Designing a minibinder for an IPExxxVDY family protein from Psychroflexus

Target sequence: MDDSCNEDFKLISIQTSLEAHQVAYLINKYFKVSFKRSDKDLQLKYNEQERASFICFDFYDSHWDCQMFLVSNKCFIETLITKNDDFLFDHHSTQTFYLLKNLKHTDYLIKVEDEMNIFDSAKILKILHQINGIQSASLIDQSLIVNPEYLIFK

Starting binder sequence: EILERYVNGDRYDERVEEEAVKYIYKRVSGEDIESDEELEEIIENFEEYYDKVESFIEEEVEDYEELSELEIENITYTFKFILQEYLRNR

Here is the predicted structure of the unmutated complex.
């Protein structure tokens, strides 16, 4: 049998227009959990000058003995190109970075470290679809993850 | 939200949320909450309460100075969102 860390977790995709703290609140409320803002964001370095920080919440579920993370899949970096009047108003540029770039429609990810494979993802997905403000949720097939090393939360 | 983590520990609890809402209302308004109508007034006129809610968040969030202005604004409006959801579920 392969000894792979990737098979020890489940990954859920969430599509929503809600802000990260609002999503965390709703998840806490409807799943009876307690995600809290992580001490540090998940950071990816693309090169010496480009880094992205993704908002992260974590919760250790003592009931199932599993660590959970809620993380943003998108990071928006705003650059004010000019405080000028080459037209009629200030102009700025927004650049979007993705944690999992092959999942550009995903706004948030839930990672569940499920070593004993007991986490009921179907029940969680059913609840997520009933939450007002969450547009869609689905279980991610781990074979579709291009950069699994980006999912190492510490 | 923050109080719920400190008081309850592991899991979301409606009773803890109710006590947290009452606590925050008292800190923002200076008075004990008496009715849902007082919460509705804060929601409808949230811009008038924004600075007081933001000041409360500054006092309660451990690393407030490390947060961006955008995240602070998002947290402040998340309080409004929580009040709306609290009333919707009553």
């Amino acid at each position: 049998m392969d000894d792979s860390c990737n098979e020890d977790f489940k990954l859920i995709s969430i599509q929503t227009s809600l802000e990260a703290h609002q999503v965390a609140y709703l998840i806490n409320k409807y799943f009876k959990v307690s995600f809290k803002r992580s001490d540090k964001d998940l950071q990816l370095k693309y090169n010496e000058q480009e880094r992205a920080s993704f908002i992260c919440f974590d919760f250790y579920d003592s009931h199932w003995d599993c660590q959970m993370f809620l993380v943003s899949n998108k990071c928006f970096i705003e650059t004010l190109i000019t405080k000028n009047d080459d037209f009629l108003f200030d102009h700025h540029s927004t650049q979007t970075f993705y944690l999992l770039k092959n999942l550009k429609h995903t706004d948030y990810l839930i990672k569940v470290e499920d070593e004993m494979n007991i986490f009921d993802s179907a029940k969680i997905l059913k609840i997520l679809h009933q939450i007002n403000g969450i547009q869609s949720a689905s279980l991610i097939d781990q074979s579709l993850i291009v950069n699994p090393e980006y999912l190492i939360f510490k | 939200e923050i109080l719920e983590r400190y008081v309850n520990g592991d899991r979301y609890d409606e009773r803890v949320e109710e006590e947290a809402v009452k606590y925050i209302y008292k800190r923002v308004s200076g008075e004990d909450i008496e009715s849902d109508e007082e919460l509705e007034e804060i929601i409808e006129n949230f811009e008038e309460y924004y600075d007081k809610v933001e000041s409360f968040i500054e006092e309660e969030v451990e690393d407030y100075e490390e947060l961006s202005e955008l995240e602070i604004e998002n947290i402040t409006y998340t309080f409004k969102f929580i009040l709306q959801e609290y009333l919707r579920n009553r």

All structures and binding effects described here are predicted by computation, and none has been measured in a laboratory.

What does E1->M + N8->Y do to the starting binder? Predicted affinity rises sharply, and this design becomes the running best. At the binder's tip, E1 only grazes target H21, whereas M1 rests against it. In the first helix, Y8 brushes target Y25 and S34, where N8 had no lasting contact. The added nonpolar surface may help, but neither edit is tested alone.

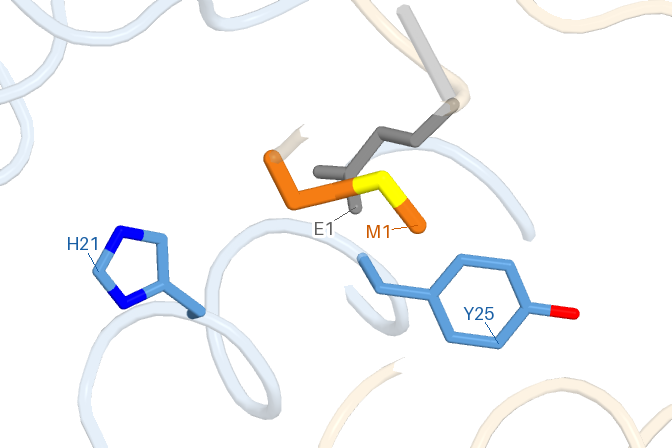
E1->M near target H21 and Y25, with the old binder laid onto the new pose; close-ups show old side chains in gray, new ones in orange and target residues in blue. Dashes in these pictures mark polar contacts in a single prediction; some don't hold up in repeat predictions, and the text doesn't count them.

How does R11->K + E31->G + I75->L compare with the running best? Predicted affinity falls, so the edits are dropped. The binder's loop residue R11 forms a salt bridge with target D61, hydrogen-bonds to the K32 backbone and lies against K32 and F59. Lysine keeps only the packing with K32, which suggests that arginine's broad, hydrogen-bonding tip matters beyond its charge. Binder position 31 stays off the target, and L75 meets target H21 as I75 does.

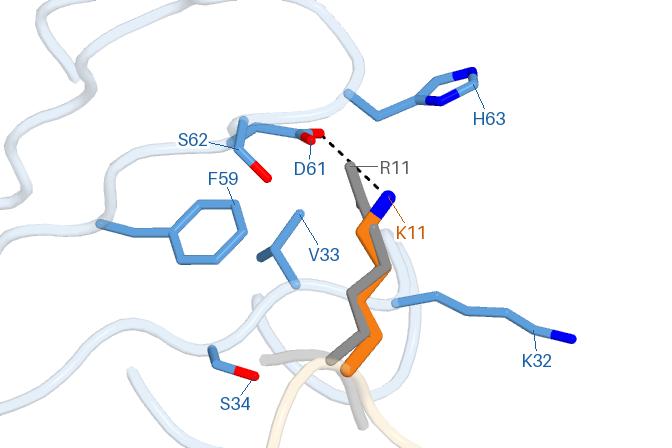
R11->K with target K32, F59, D61 and their neighbors.

What happens with E71->Q + T78->L + F81->N? Predicted affinity falls steeply, and the running best stands. All three sit in the binder's fourth helix. Before the edits, E71 bonds to target H21 and R37, T78 lies against H21 and Q22, and F81 covers L18, Q22, Y25 and L26. The variant cannot be placed reliably, so its contacts are unknown. Losing a salt bridge and a large hydrophobic ring could both contribute.

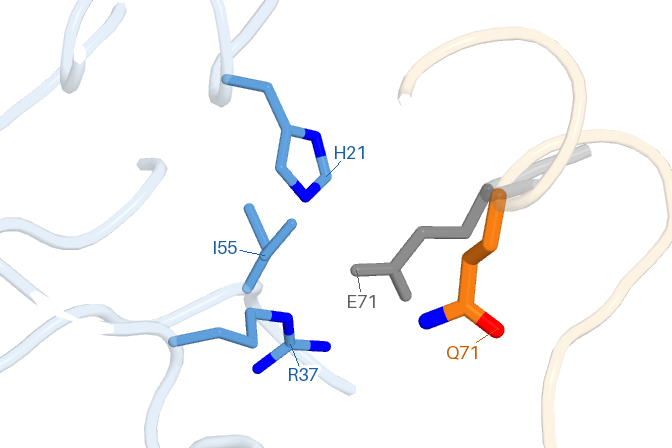
E71->Q near target H21, R37 and I55, with the variant laid onto the earlier pose.

What about F81->P alone? It brings a large fall in predicted affinity and is discarded. No dependable pose emerges. Proline removes the ring that lies against target L18, Q22, Y25 and L26, and it also lacks the backbone hydrogen that a helix needs, so the cause could be lost packing, a distorted helix or both.

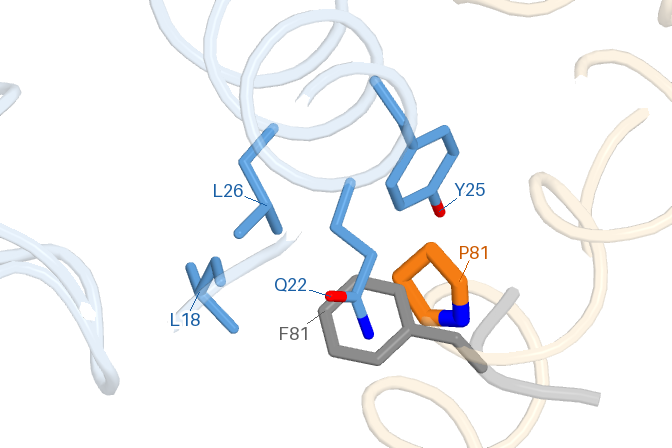
F81->P with target L18, Q22, Y25 and L26.

What is the effect of V7->A? Predicted affinity holds about level, and the edit is not kept. In the binder's first helix, V7 has no persistent target contact, and A7 only skims target S34. This peripheral position seems to accept either side chain.

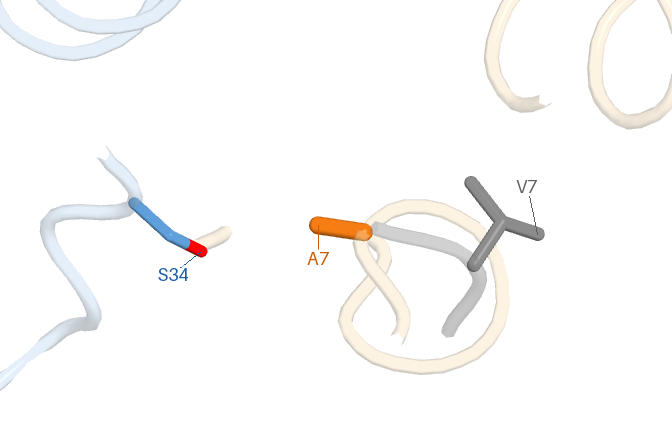
V7->A beside target S34.

How does the binder fare with E47->D? Predicted affinity rises, giving a new running best. Position 47 is in the third helix, and neither acid contacts the target. Elsewhere, binder L3 now meets target Y25, and binder E4 meets target K36. The effect may be indirect, since the contacts do not show how shortening a distant side chain helps.

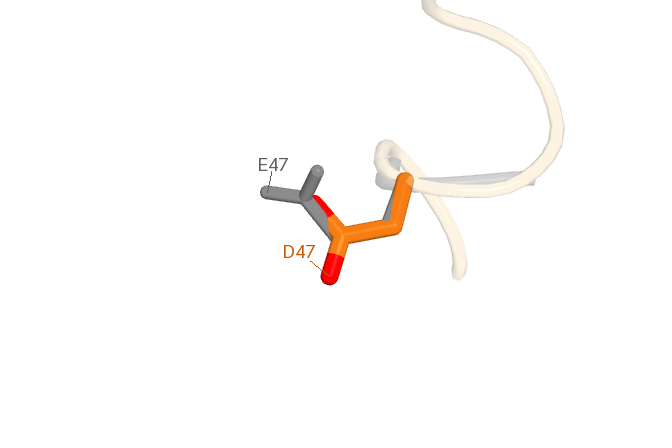
E47->D, with no target residue near enough to draw.

What follows from M1->H + E4->W? Predicted affinity falls, and both edits are left behind. In the running best, binder M1 rests against target R37 and binder E4 against K36. Neither replacement holds a contact, and binder L3 loses target Y25. The rigid rings may fit this edge less well than the flexible chains they replace.

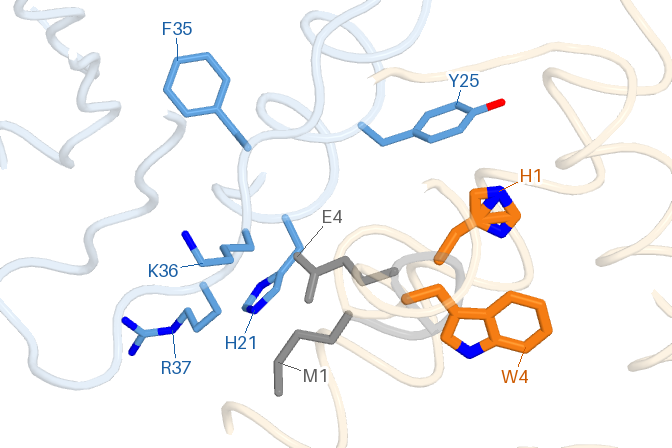
M1->H + E4->W near target H21, Y25, K36 and R37.

Where does E4->Q + N89->M lead? To a fall in predicted affinity, so the running best is unchanged. Binder Q4 gives up the contact with target K36, and binder L3 again leaves target Y25. At the end of the fourth helix, M89 grazes target K29 and Y30 just as N89 does. Glutamine is close to glutamate in size, so the lost negative charge near K36 is a plausible cause, though it is not isolated.

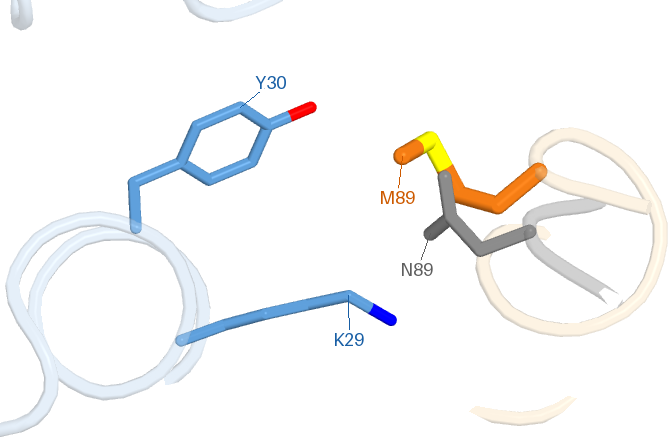
N89->M with target K29 and Y30.

What does R11->W + E17->W do? Predicted affinity falls a long way, and the pair is rejected. Binder R11 had linked target K32, D61 and H63, while E17, in the second helix, had hydrogen-bonded to target Y25. The variant has no trustworthy pose. Tryptophan is bulky and uncharged, so it probably cannot reproduce these polar links and may crowd the interface.

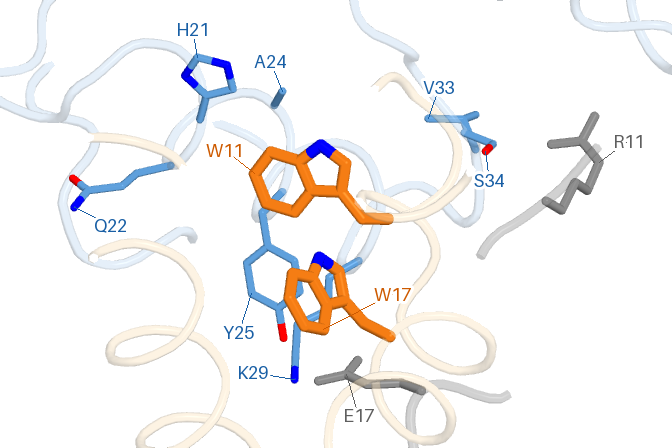
R11->W + E17->W near target Y25, K29, V33 and S34, with the variant laid onto the earlier pose.

How does I75->D + F81->N turn out? The fall in predicted affinity is large, and neither edit is retained. Binder I75 had rested against target H21, and binder F81 against the patch around Y25 and L26. Again the binder's placement is uncertain. Short polar side chains are costly to bury and cover little surface, which may explain the result.

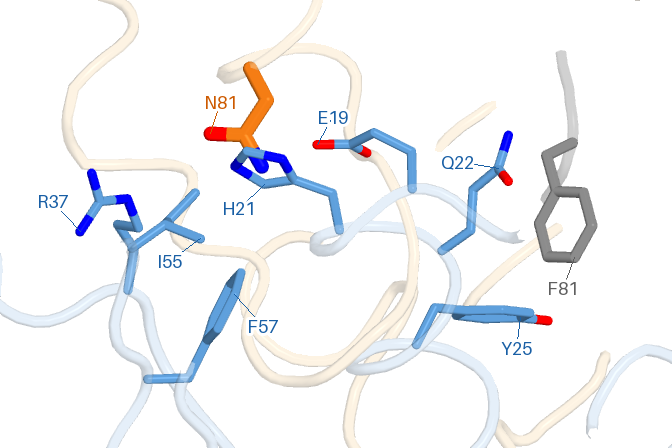
F81->N near target H21, Q22 and Y25, with the variant laid onto the earlier pose.

What comes of F81->M + R88->Y? Predicted affinity falls markedly, leaving the running best in place. Binder M81 still meets target Q22, Y25 and L26 but loses L18, and Y88 gives up R88's faint contact with target Y30. The binder shifts: its Y6 reaches target Y25 and its E85 bonds to K29 and Y30, while its L3, E4 and R11 lose packing. A flexible chain may seat the helix less well than a ring, although R88->Y could share the blame.

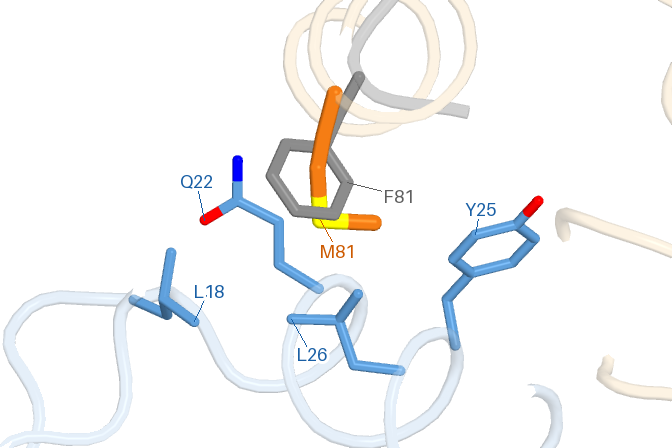
F81->M with target L18, Q22, Y25 and L26.

What happens with F56->I + E71->K + I82->A? Predicted affinity rises, and all three edits enter the running best. Binder E71 had bonded to target H21 and R37, whereas K71 forms a salt bridge with D39 and a hydrogen bond to the R37 backbone. Binder A82 still meets target Y25, and position 56, in the third helix, stays off the interface.

The pose also moves. Binder G9 gains backbone hydrogen bonds with target S34 and K36, and binder S68 bonds to D39, while the L3 and E4 contacts and the bond from binder N74 to target E19 disappear. The reversed charge may suit D39, and the smaller alanine may let the helix resettle, but no edit can be credited alone.

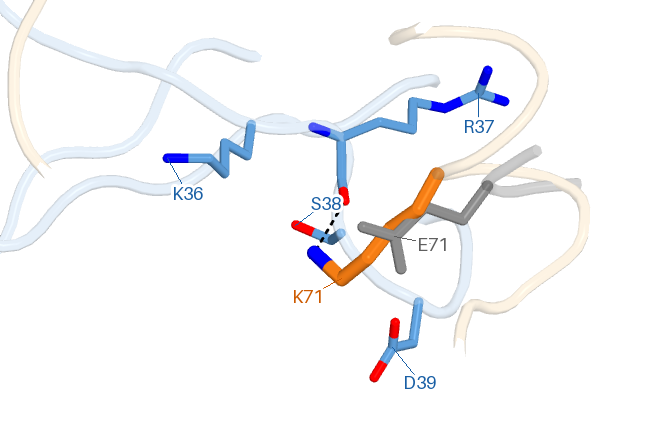
E71->K with target K36, R37, S38 and D39, with the old binder laid onto the new pose.

How does F81->A + A82->P compare? Predicted affinity falls heavily, so the variant is set aside. Binder F81 now lies against target H21, Q22 and Y25, but A81 only brushes the latter two, and P82 leaves Y25. As the pose changes, binder R11, Y12 and S68 lose contacts with target K32, K29 and D39, respectively. A missing ring and a disrupted helix are both likely contributors.

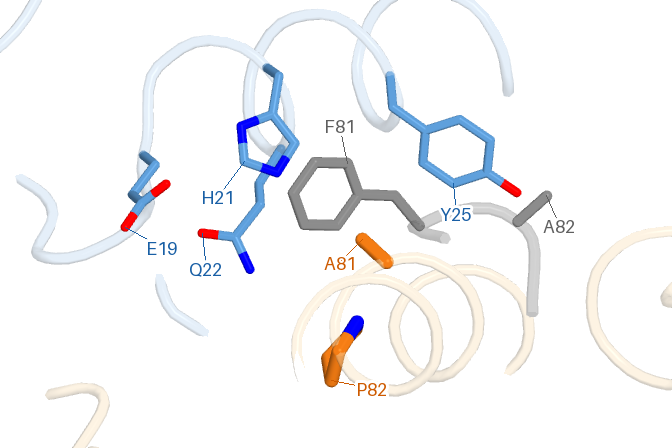
F81->A + A82->P with target E19, H21, Q22 and Y25.

What is the result of N74->S + F81->Y? Predicted affinity is essentially unchanged, and the running best stays. Binder Y81 preserves the ring's contacts and adds a hydrogen bond to target E19. Binder S74 still touches target R37 but loses the bond to its backbone and the contact with H21. Target H21 also trades binder E73 for Y77. Gains and losses may cancel.

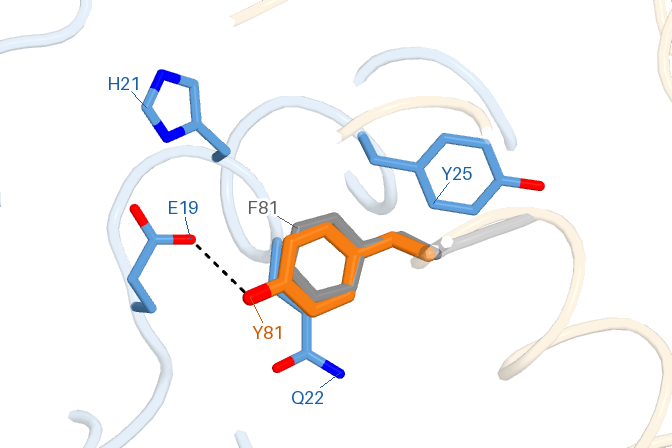
F81->Y with target E19, H21, Q22 and Y25.

What does G9->Q + E73->N + F81->Y do? There is little change in predicted affinity, and the edits are not adopted. Binder Q9 keeps the bonds to target S34 and K36, as expected for bonds made through the backbone. In the fourth helix, N73 loses E73's salt bridge with target R37 and only skims H21, while Y81 again bonds to target E19. Tyrosine appears tolerated, with no demonstrated advantage.

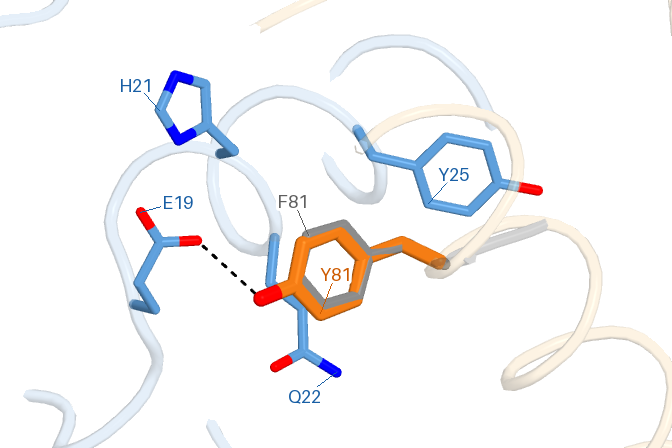
F81->Y in this variant, beside target E19, H21, Q22 and Y25.

The best design overall carries E1->M + N8->Y + E47->D + F56->I + E71->K + I82->A. Its modelled interface is confident, and its predicted affinity is far above that of the start.

Final binder sequence: MILERYVYGDRYDERVEEEAVKYIYKRVSGEDIESDEELEEIIENFDEYYDKVESIIEEEVEDYEELSELKIENITYTFKFALQEYLRNR

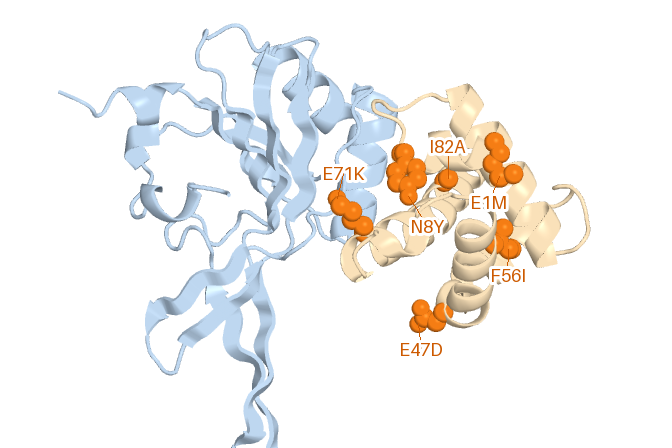
The final complex, with the target in pale blue, the binder in pale orange and side chains that differ from the start as orange spheres.

For this target, the predictions favor a binder helix laid along target H21, Q22 and Y25, with an aromatic ring at binder position 81, either phenylalanine or tyrosine. Binder T78 and a small A82 flank the ring against target Y25. At one end of this helix, binder K71 and S68 engage target D39, while E73 and N74 engage R37. At the other, binder E85, R88 and N89 hydrogen-bond to target Y30.

They also favor a binder loop running along target K32 to K36, held by backbone bonds from G9 and Y12, with arginine at position 11 reaching target D61. Nearby, the binder's acidic E17 bonds to target Y25 and K29. Most of these preferences rest on modelled contacts or combined edits, so individual contributions remain uncertain. The predictions argue against proline in the contact helix, a nonaromatic residue at binder position 81, and lysine or tryptophan in place of binder R11.